Researcher: A threonine sits among leucines and isoleucines on a helical face of our target, a winged helix-turn-helix transcriptional regulator from a Candidatus Lokiarchaeota archaeon. The binder is a nanobody, numbered sequentially along its chain.

Target: MSKQIDWDTYSKLISSKYRLDIFLILSKNSLSPKQISLKTKISISHVSRTLKELEELNLVKCLTSEKIKKGKIFAISDESSIYLEEITRNLINKD

Starting nanobody: QVQLQESGGGSVQPGGSLTLSCAASGYTDGLFAMGWFRQAPGKENEGVAAINLDSGSTTYADSVKGRFTISRDNAKDTVYLRMNSLKPEDTAIYYCASLGIRGSGGRSGIYWGQGTQVTVSS

In silico complex, binder last:
């Protein structure tokens, strides 16, 4: 199950500049929405919306638990490595 | 901003070898993958090889499998394309590409170098 790419999810990831950029920056570091905004130059409102979309796709997760609201920290989900590999593989494909 | 500088192009006889280099500089902490493309006269861009900068995993176009090898030097943010058994059909401008975060103003996902010419002729 977790070893297989959901191609609808992959298509949604790569078709949005915001989803792709935020996913890629989080693949290197866990970050808060403010840090993501600063690094990507995407407005905080767009970052927040995009993080929700990526969570719904199971591509990112919030590391800060719901019982402590000290500011949210996000990372890519454990299953996201297969999507990173496919992005790399498709770097040389036609698009 | 990431900057990509290709080198290593030139002219070679059929059957010869060349190694291309692409050095990434500037804002490199957002790089996730690098690869090579080529464009021959009158043809569309063709992907040649790519490498995942984290895992080292590689992929190749069918036309170059067994002849070309992509590798990287983590310490320098540099990738190499070793091209063996070169054919006239490999003649093209070779472009380095990177996948990473570009900040403001750039194209999302992919950044391209200026290209280096490879010519294979007798």
């Amino acid at each position: 199950m977790s070893k297989q790419i959901d191609w609808d999810t992959y298509s949604k990831l790569i078709s949005s500049k915001y989803r792709l950029d935020i996913f890629l920056i989080l693949s290197k570091n866990s970050l808060s929405p403010k840090q993501i905004s600063l690094k990507t130059k995407i407005s905080i409102s767009h970052v927040s919306r995009t993080l929700k979309e990526l969570e719904e796709l199971n591509l990112v997760k919030c590391l800060t638990s719901e019982k402590i609201k000290k500011g949210k920290i996000f990372a890519i989900s454990d299953e996201s490595s297969i999507y990173l590999e496919e992005i790399t593989r498709n770097l040389i494909n036609k698009d | 901003q990431v900057q990509l500088q290709e080198s290593g192009g030139g002219s070679v006889q059929p059957g010869g070898s060349l190694t291309l280099s692409c050095a990434a500089s500037g804002y490199t902490d957002g790089l996730f993958a690098m690869g090579w493309f080529r464009q021959a006269p009158g043809k569309e861009n063709e992907g040649v090889a790519a490498i995942n900068l984290d895992s080292g995993s590689t992929t190749y176009a069918d036309s170059v499998k067994g002849r070309f090898t992509i590798s990287r030097d983590n310490a320098k943010d540099t990738v190499y394309l070793r091209m063996n058994s070169l054919k006239p059909e490999d003649t093209a401008i070779y472009y380095c590409a990177s996948l990473g975060i570009r900040g403001s103003g750039g194209r999302s996902g992919i950044y391209w170098g200026q290209g280096t010419q490879v010519t294979v002729s007798s």

How do they meet?

Modeller: Every complex here is a computed model, and every binding outcome a prediction. That threonine, the target's Thr88, hydrogen-bonds to the binder's Asn52. The binder's Phe32 rests against target Leu24, while its Phe37, Ala50 and Ile110 cover Leu91. Each trial is compared with the best design so far, the parent sequence.

Researcher: I'm thinking about F32W in CDR1 with I101Y in CDR3. Worth it?

Modeller: Probably not; binding is predicted to fall. Besides the Phe32 contact, the parent has Ile101 against the target's Asp21, Leu24, Ile25 and Thr40. The variant cannot be placed reliably. Larger rings may crowd this patch, but neither edit can be singled out.

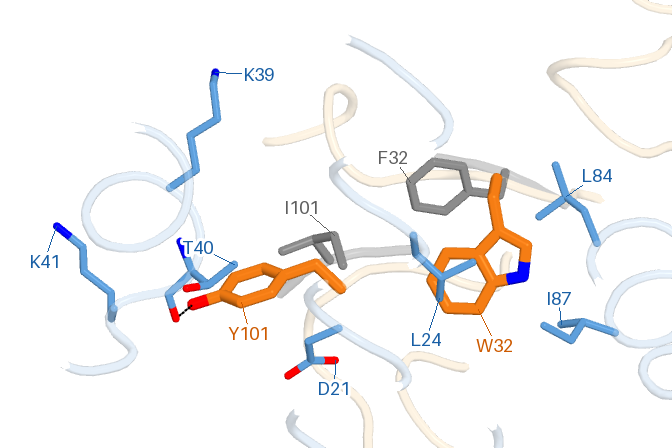
F32W and I101Y near target Asp21, Leu24 and Thr40, with old side chains gray, new ones orange and target residues blue. Each close-up shows one of several predicted models, with close polar atoms joined by dashes; the text goes by what most predictions agree on, which may be fewer bonds.

Researcher: Is the variant with S55L in CDR2 and I101M a weaker or stronger partner?

Modeller: Much stronger, the models suggest. Ser55 had no lasting contact, whereas Leu55 lies against the target's Ser81 and Leu84, plausibly burying nonpolar surface. The flexible Met101 keeps Asp21 and Thr40. Binder Ser57 also reaches Glu85, and Ser108 gains a backbone hydrogen bond to Asp21. The edits share the credit, and both enter the parent sequence.

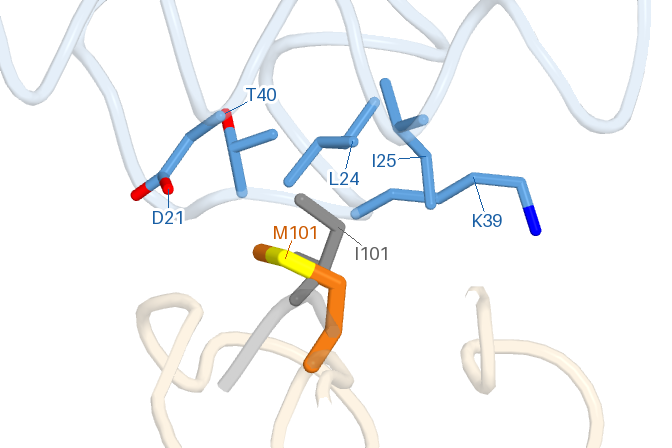
I101M with target Asp21, Leu24, Ile25 and Thr40.

Researcher: If we make D54N in CDR2 and G103Y in CDR3, do we lose affinity?

Modeller: Yes, predicted affinity falls. Asp54 forms a salt bridge with the target's Lys28, and neutral Asn54 trades it for a hydrogen bond to the Ser27 backbone. Position 103 stays out of steady contact either way. The lost charge pair is a likely cause, though this trial doesn't isolate it.

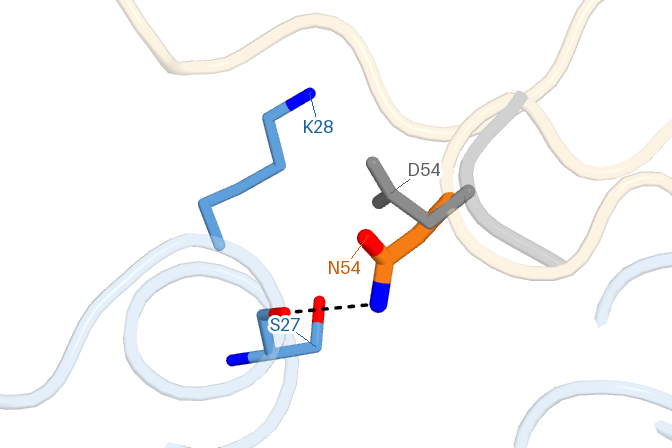
D54N with target Ser27 and Lys28.

Researcher: Tell me what L55Y does to affinity.

Modeller: It lowers it sharply in the prediction. Tyr55 keeps the target's Leu84 but loses Ser81, and a new contact between binder Ala33 and Thr88 doesn't compensate. A rigid ring probably fits this spot less well than leucine.

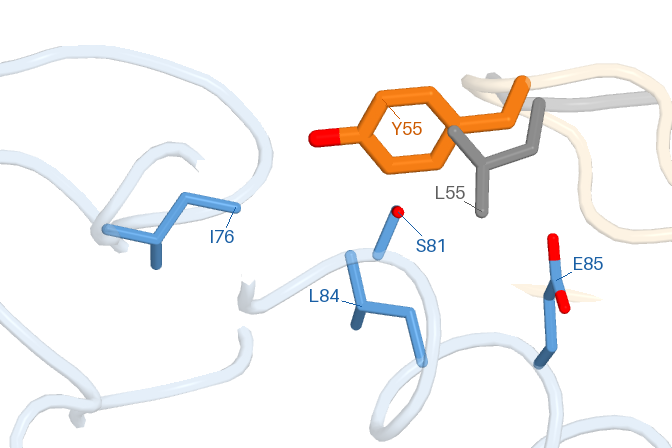
L55Y with target Ser81, Leu84 and Glu85.

Researcher: Would A50G in CDR2 with R102G in CDR3 be worthwhile?

Modeller: Probably not; a large drop in binding is predicted. Ala50 grazes the target's Thr88, Leu91 and Ile92, and Gly50 loses Leu91. Neither residue at 102 holds a contact. Binder Ala33 meets Thr88 and Gly47 makes a backbone hydrogen bond with Ile92, yet the glycines may loosen the binder too much.

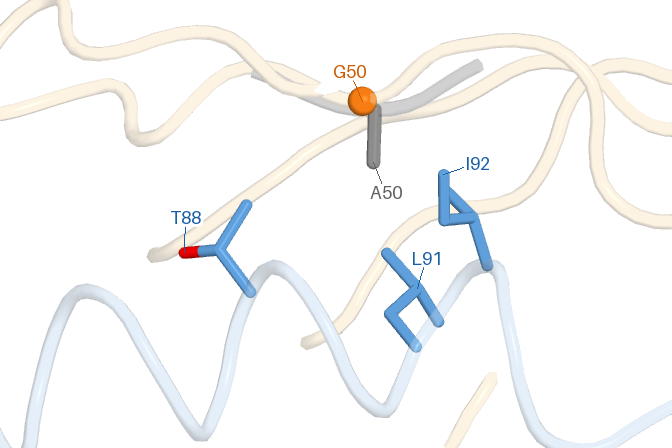
A50G with target Thr88, Leu91 and Ile92.

Researcher: Does S108N, in CDR3, make a weaker or stronger partner?

Modeller: Weaker, by prediction. Ser108 hydrogen-bonds to the target's Lys17 and Asp21 through both backbone and side chain, and Asn108 keeps none of that. Instead, binder Arg102 reaches Leu20 and the Ile14 backbone, and Leu99 meets Leu91. The longer amide seems unable to take the place of serine's hydroxyl.

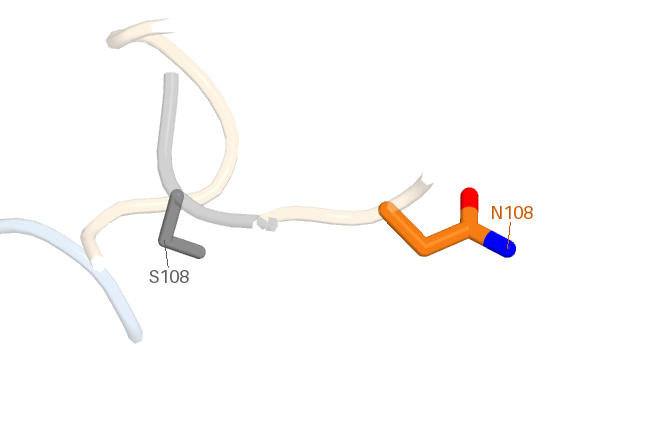
S108N, with the old binder laid onto the new pose and no target residue close enough to draw.

Researcher: If we make A50G alone, do we lose affinity?

Modeller: Yes, predicted affinity falls steeply, and the model finds no dependable arrangement. So this edit is damaging even without R102G. Alanine's methyl only brushes the target's Thr88, Leu91 and Ile92, but it may fill a small gap or steady the binder's strand.

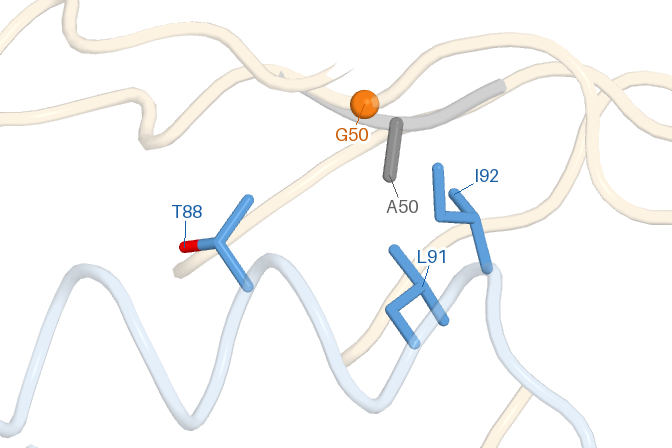
A50G alone, with target Thr88, Leu91 and Ile92.

Researcher: Tell me what G109S, in CDR3, does to affinity.

Modeller: It raises it, as modelled. Neither glycine nor serine holds on to the target here, but binder Gly106 gains a backbone-to-backbone hydrogen bond with Lys39. Serine may restrict the loop to a useful shape. G109S joins the parent sequence.

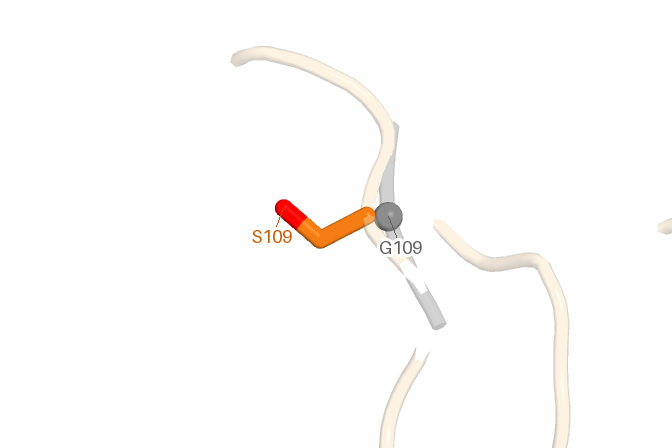
G109S, with no target residue close enough to draw.

Researcher: I'm considering R107Y in the same loop. Worth it?

Modeller: Probably not; binding is expected to fall a long way. Tyrosine lies against the target's Lys17 as arginine does, but the bond from binder Gly106 to Lys39 disappears. The bulky ring may push the loop out of position.

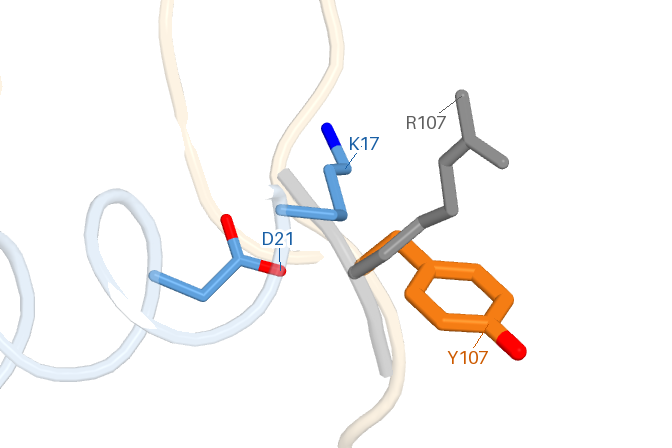
R107Y with target Lys17 and Asp21.

Researcher: Is the R107Q variant weaker or stronger?

Modeller: Stronger, it appears from the models. Gln107 also leans on the target's Lys17, so the contacts don't explain the gain. Glutamine may avoid placing a positive charge beside lysine while staying slimmer and more flexible than tyrosine. The parent sequence takes R107Q.

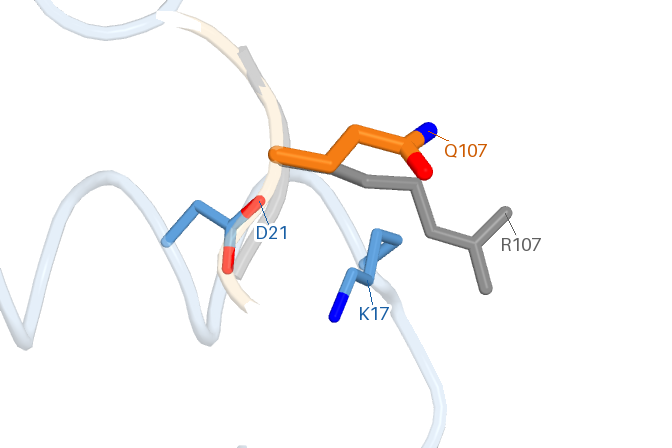
R107Q with target Lys17 and Asp21.

Researcher: If we make L99V in CDR3, do we lose affinity?

Modeller: Yes, a heavy loss is predicted. Leu99 only skims the target's Leu24 and Ile87, yet with valine the complex has no trustworthy structure. A shorter, beta-branched side chain may fall short of that patch or distort the loop's base.

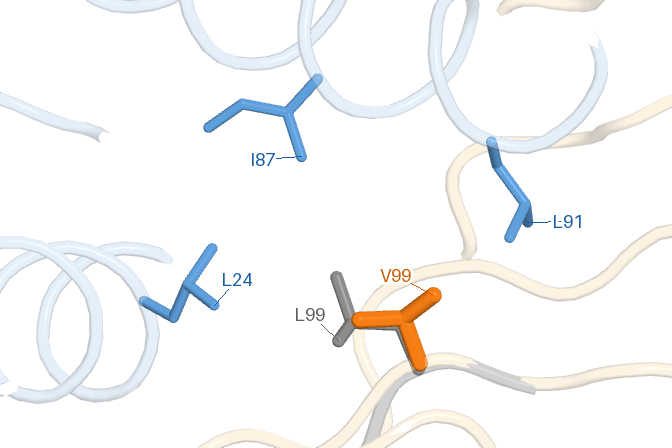
L99V with target Leu24, Ile87 and Leu91.

Researcher: Tell me what L55S and Q107R together do to affinity.

Modeller: They lower predicted affinity greatly. Ser55 gives up the target's Ser81 and Leu84, Arg107 stays against Lys17, and binder Phe37 picks up Leu91. Arginine alone was already less favorable than glutamine, but the larger gap here suggests that Leu55 matters too.

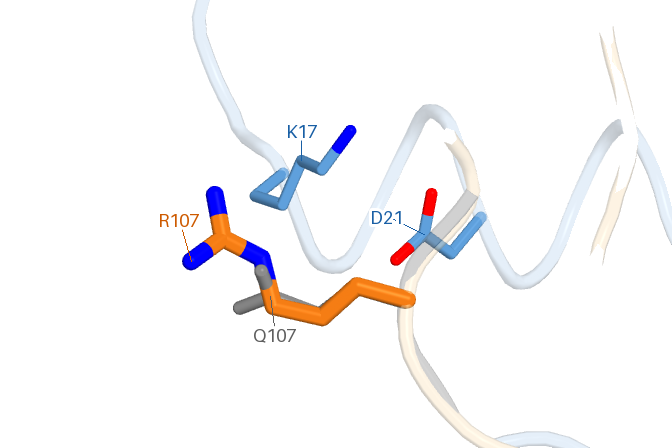
Q107R with target Lys17 and Asp21.

Researcher: What about F32M with N52P in CDR2? Worth it?

Modeller: Probably not; binding is predicted to drop severely, and the variant's placement is uncertain. In the parent, Phe32 covers the target's Leu24, Ile25 and Lys28, and Asn52 bonds to Thr88. Proline lacks asparagine's amide and constrains the backbone, while methionine lacks the ring. Either could be responsible.

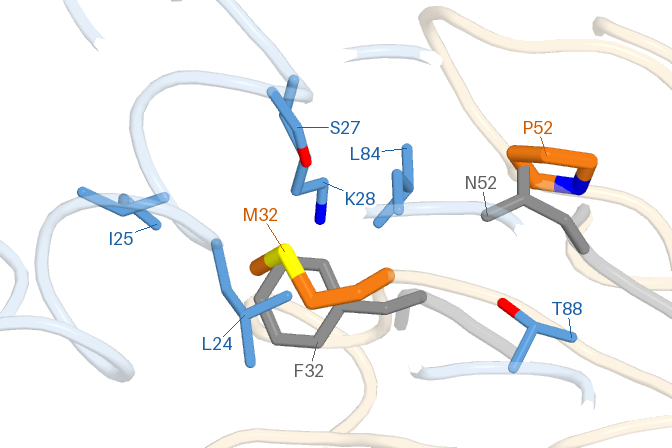
F32M and N52P with target Leu24, Ile25, Lys28 and Thr88.

Researcher: Is A33E, in CDR1, a weaker or stronger partner?

Modeller: Far weaker in the prediction, with no credible binding geometry. Ala33 sits just within reach of the target's Thr88 and Leu91. Glutamate would probably force both bulk and charge into a tight, largely nonpolar space.

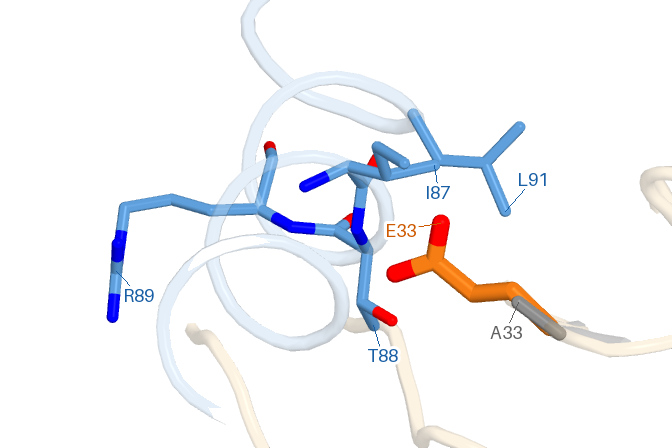
A33E, laid onto the earlier design's pose, with target Ile87, Thr88, Arg89 and Leu91.

Researcher: If we make A50R, do we lose affinity?

Modeller: Yes, computed affinity falls markedly. Arg50 presses against the target's Thr88 and Arg89 and hydrogen-bonds to the Arg89 backbone, while binder Ala33 and Leu99 add contacts. But binder Thr59 loses Arg89 and Ile92, and Met101 loses Ile25. With glycine also disfavored, this position seems to need a small side chain.

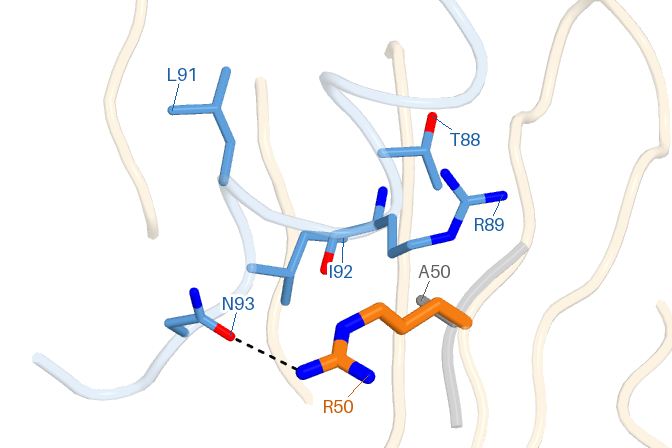
A50R with target Thr88, Arg89, Leu91 and Ile92.

Researcher: Tell me what F32I does to affinity.

Modeller: It leaves predicted affinity about the same. Ile32 keeps the target's Leu24 and Lys28 but loses Ile25. Binder Met101 gains Leu24, and the hydrogen bond from Asn52 to Thr88 goes. Neither the ring nor that bond seems indispensable. The parent sequence keeps Phe32.

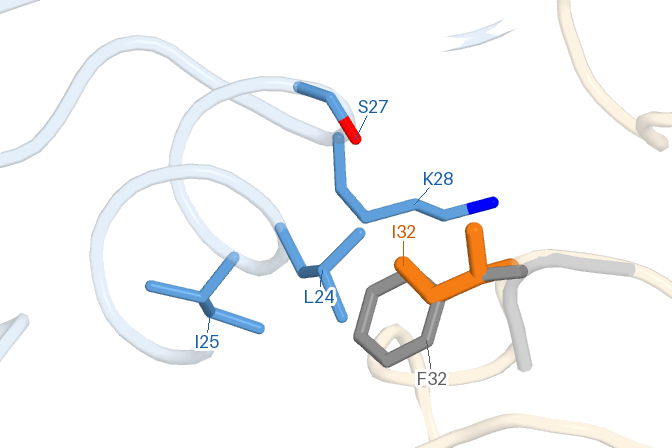
F32I with target Leu24, Ile25 and Lys28.

Researcher: Which design comes out best?

Modeller: The one carrying S55L, I101M, R107Q and G109S. It is predicted to bind far better than the start, with a confidently modelled interface.

Final nanobody: QVQLQESGGGSVQPGGSLTLSCAASGYTDGLFAMGWFRQAPGKENEGVAAINLDLGSTTYADSVKGRFTISRDNAKDTVYLRMNSLKPEDTAIYYCASLGMRGSGGQSSIYWGQGTQVTVSS

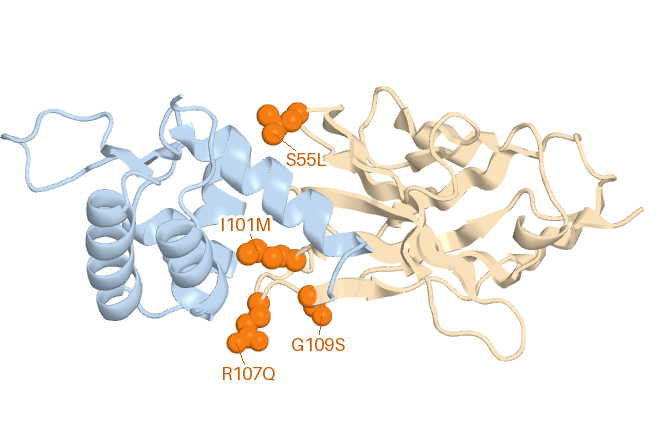
The whole final complex, target pale blue and binder pale orange, with side chains that differ from the start as orange spheres.

Researcher: So what does this target want from a binder?

Modeller: The predictions favor well-fitted hydrophobic side chains over its helices: phenylalanine or isoleucine at binder position 32 against Leu24, leucine at 55 against Leu84, and leucine at 99. Met101 suits the Asp21 and Ile25 patch, though it was never tried alone. Near the target's Thr88 and Leu91, they favor alanine at binder positions 33 and 50.

Among polar residues, they favor Ser108 bonding to the target's Lys17 and Asp21, neutral Gln107 beside Lys17, Ser109 apparently shaping the loop, and probably Asp54 paired with Lys28. They disfavor tyrosine at 55 or 107, glutamate at 33, glycine or arginine at 50, valine at 99 and asparagine at 108. Even lightly touching residues can matter, and new contacts alone don't ensure better predicted binding.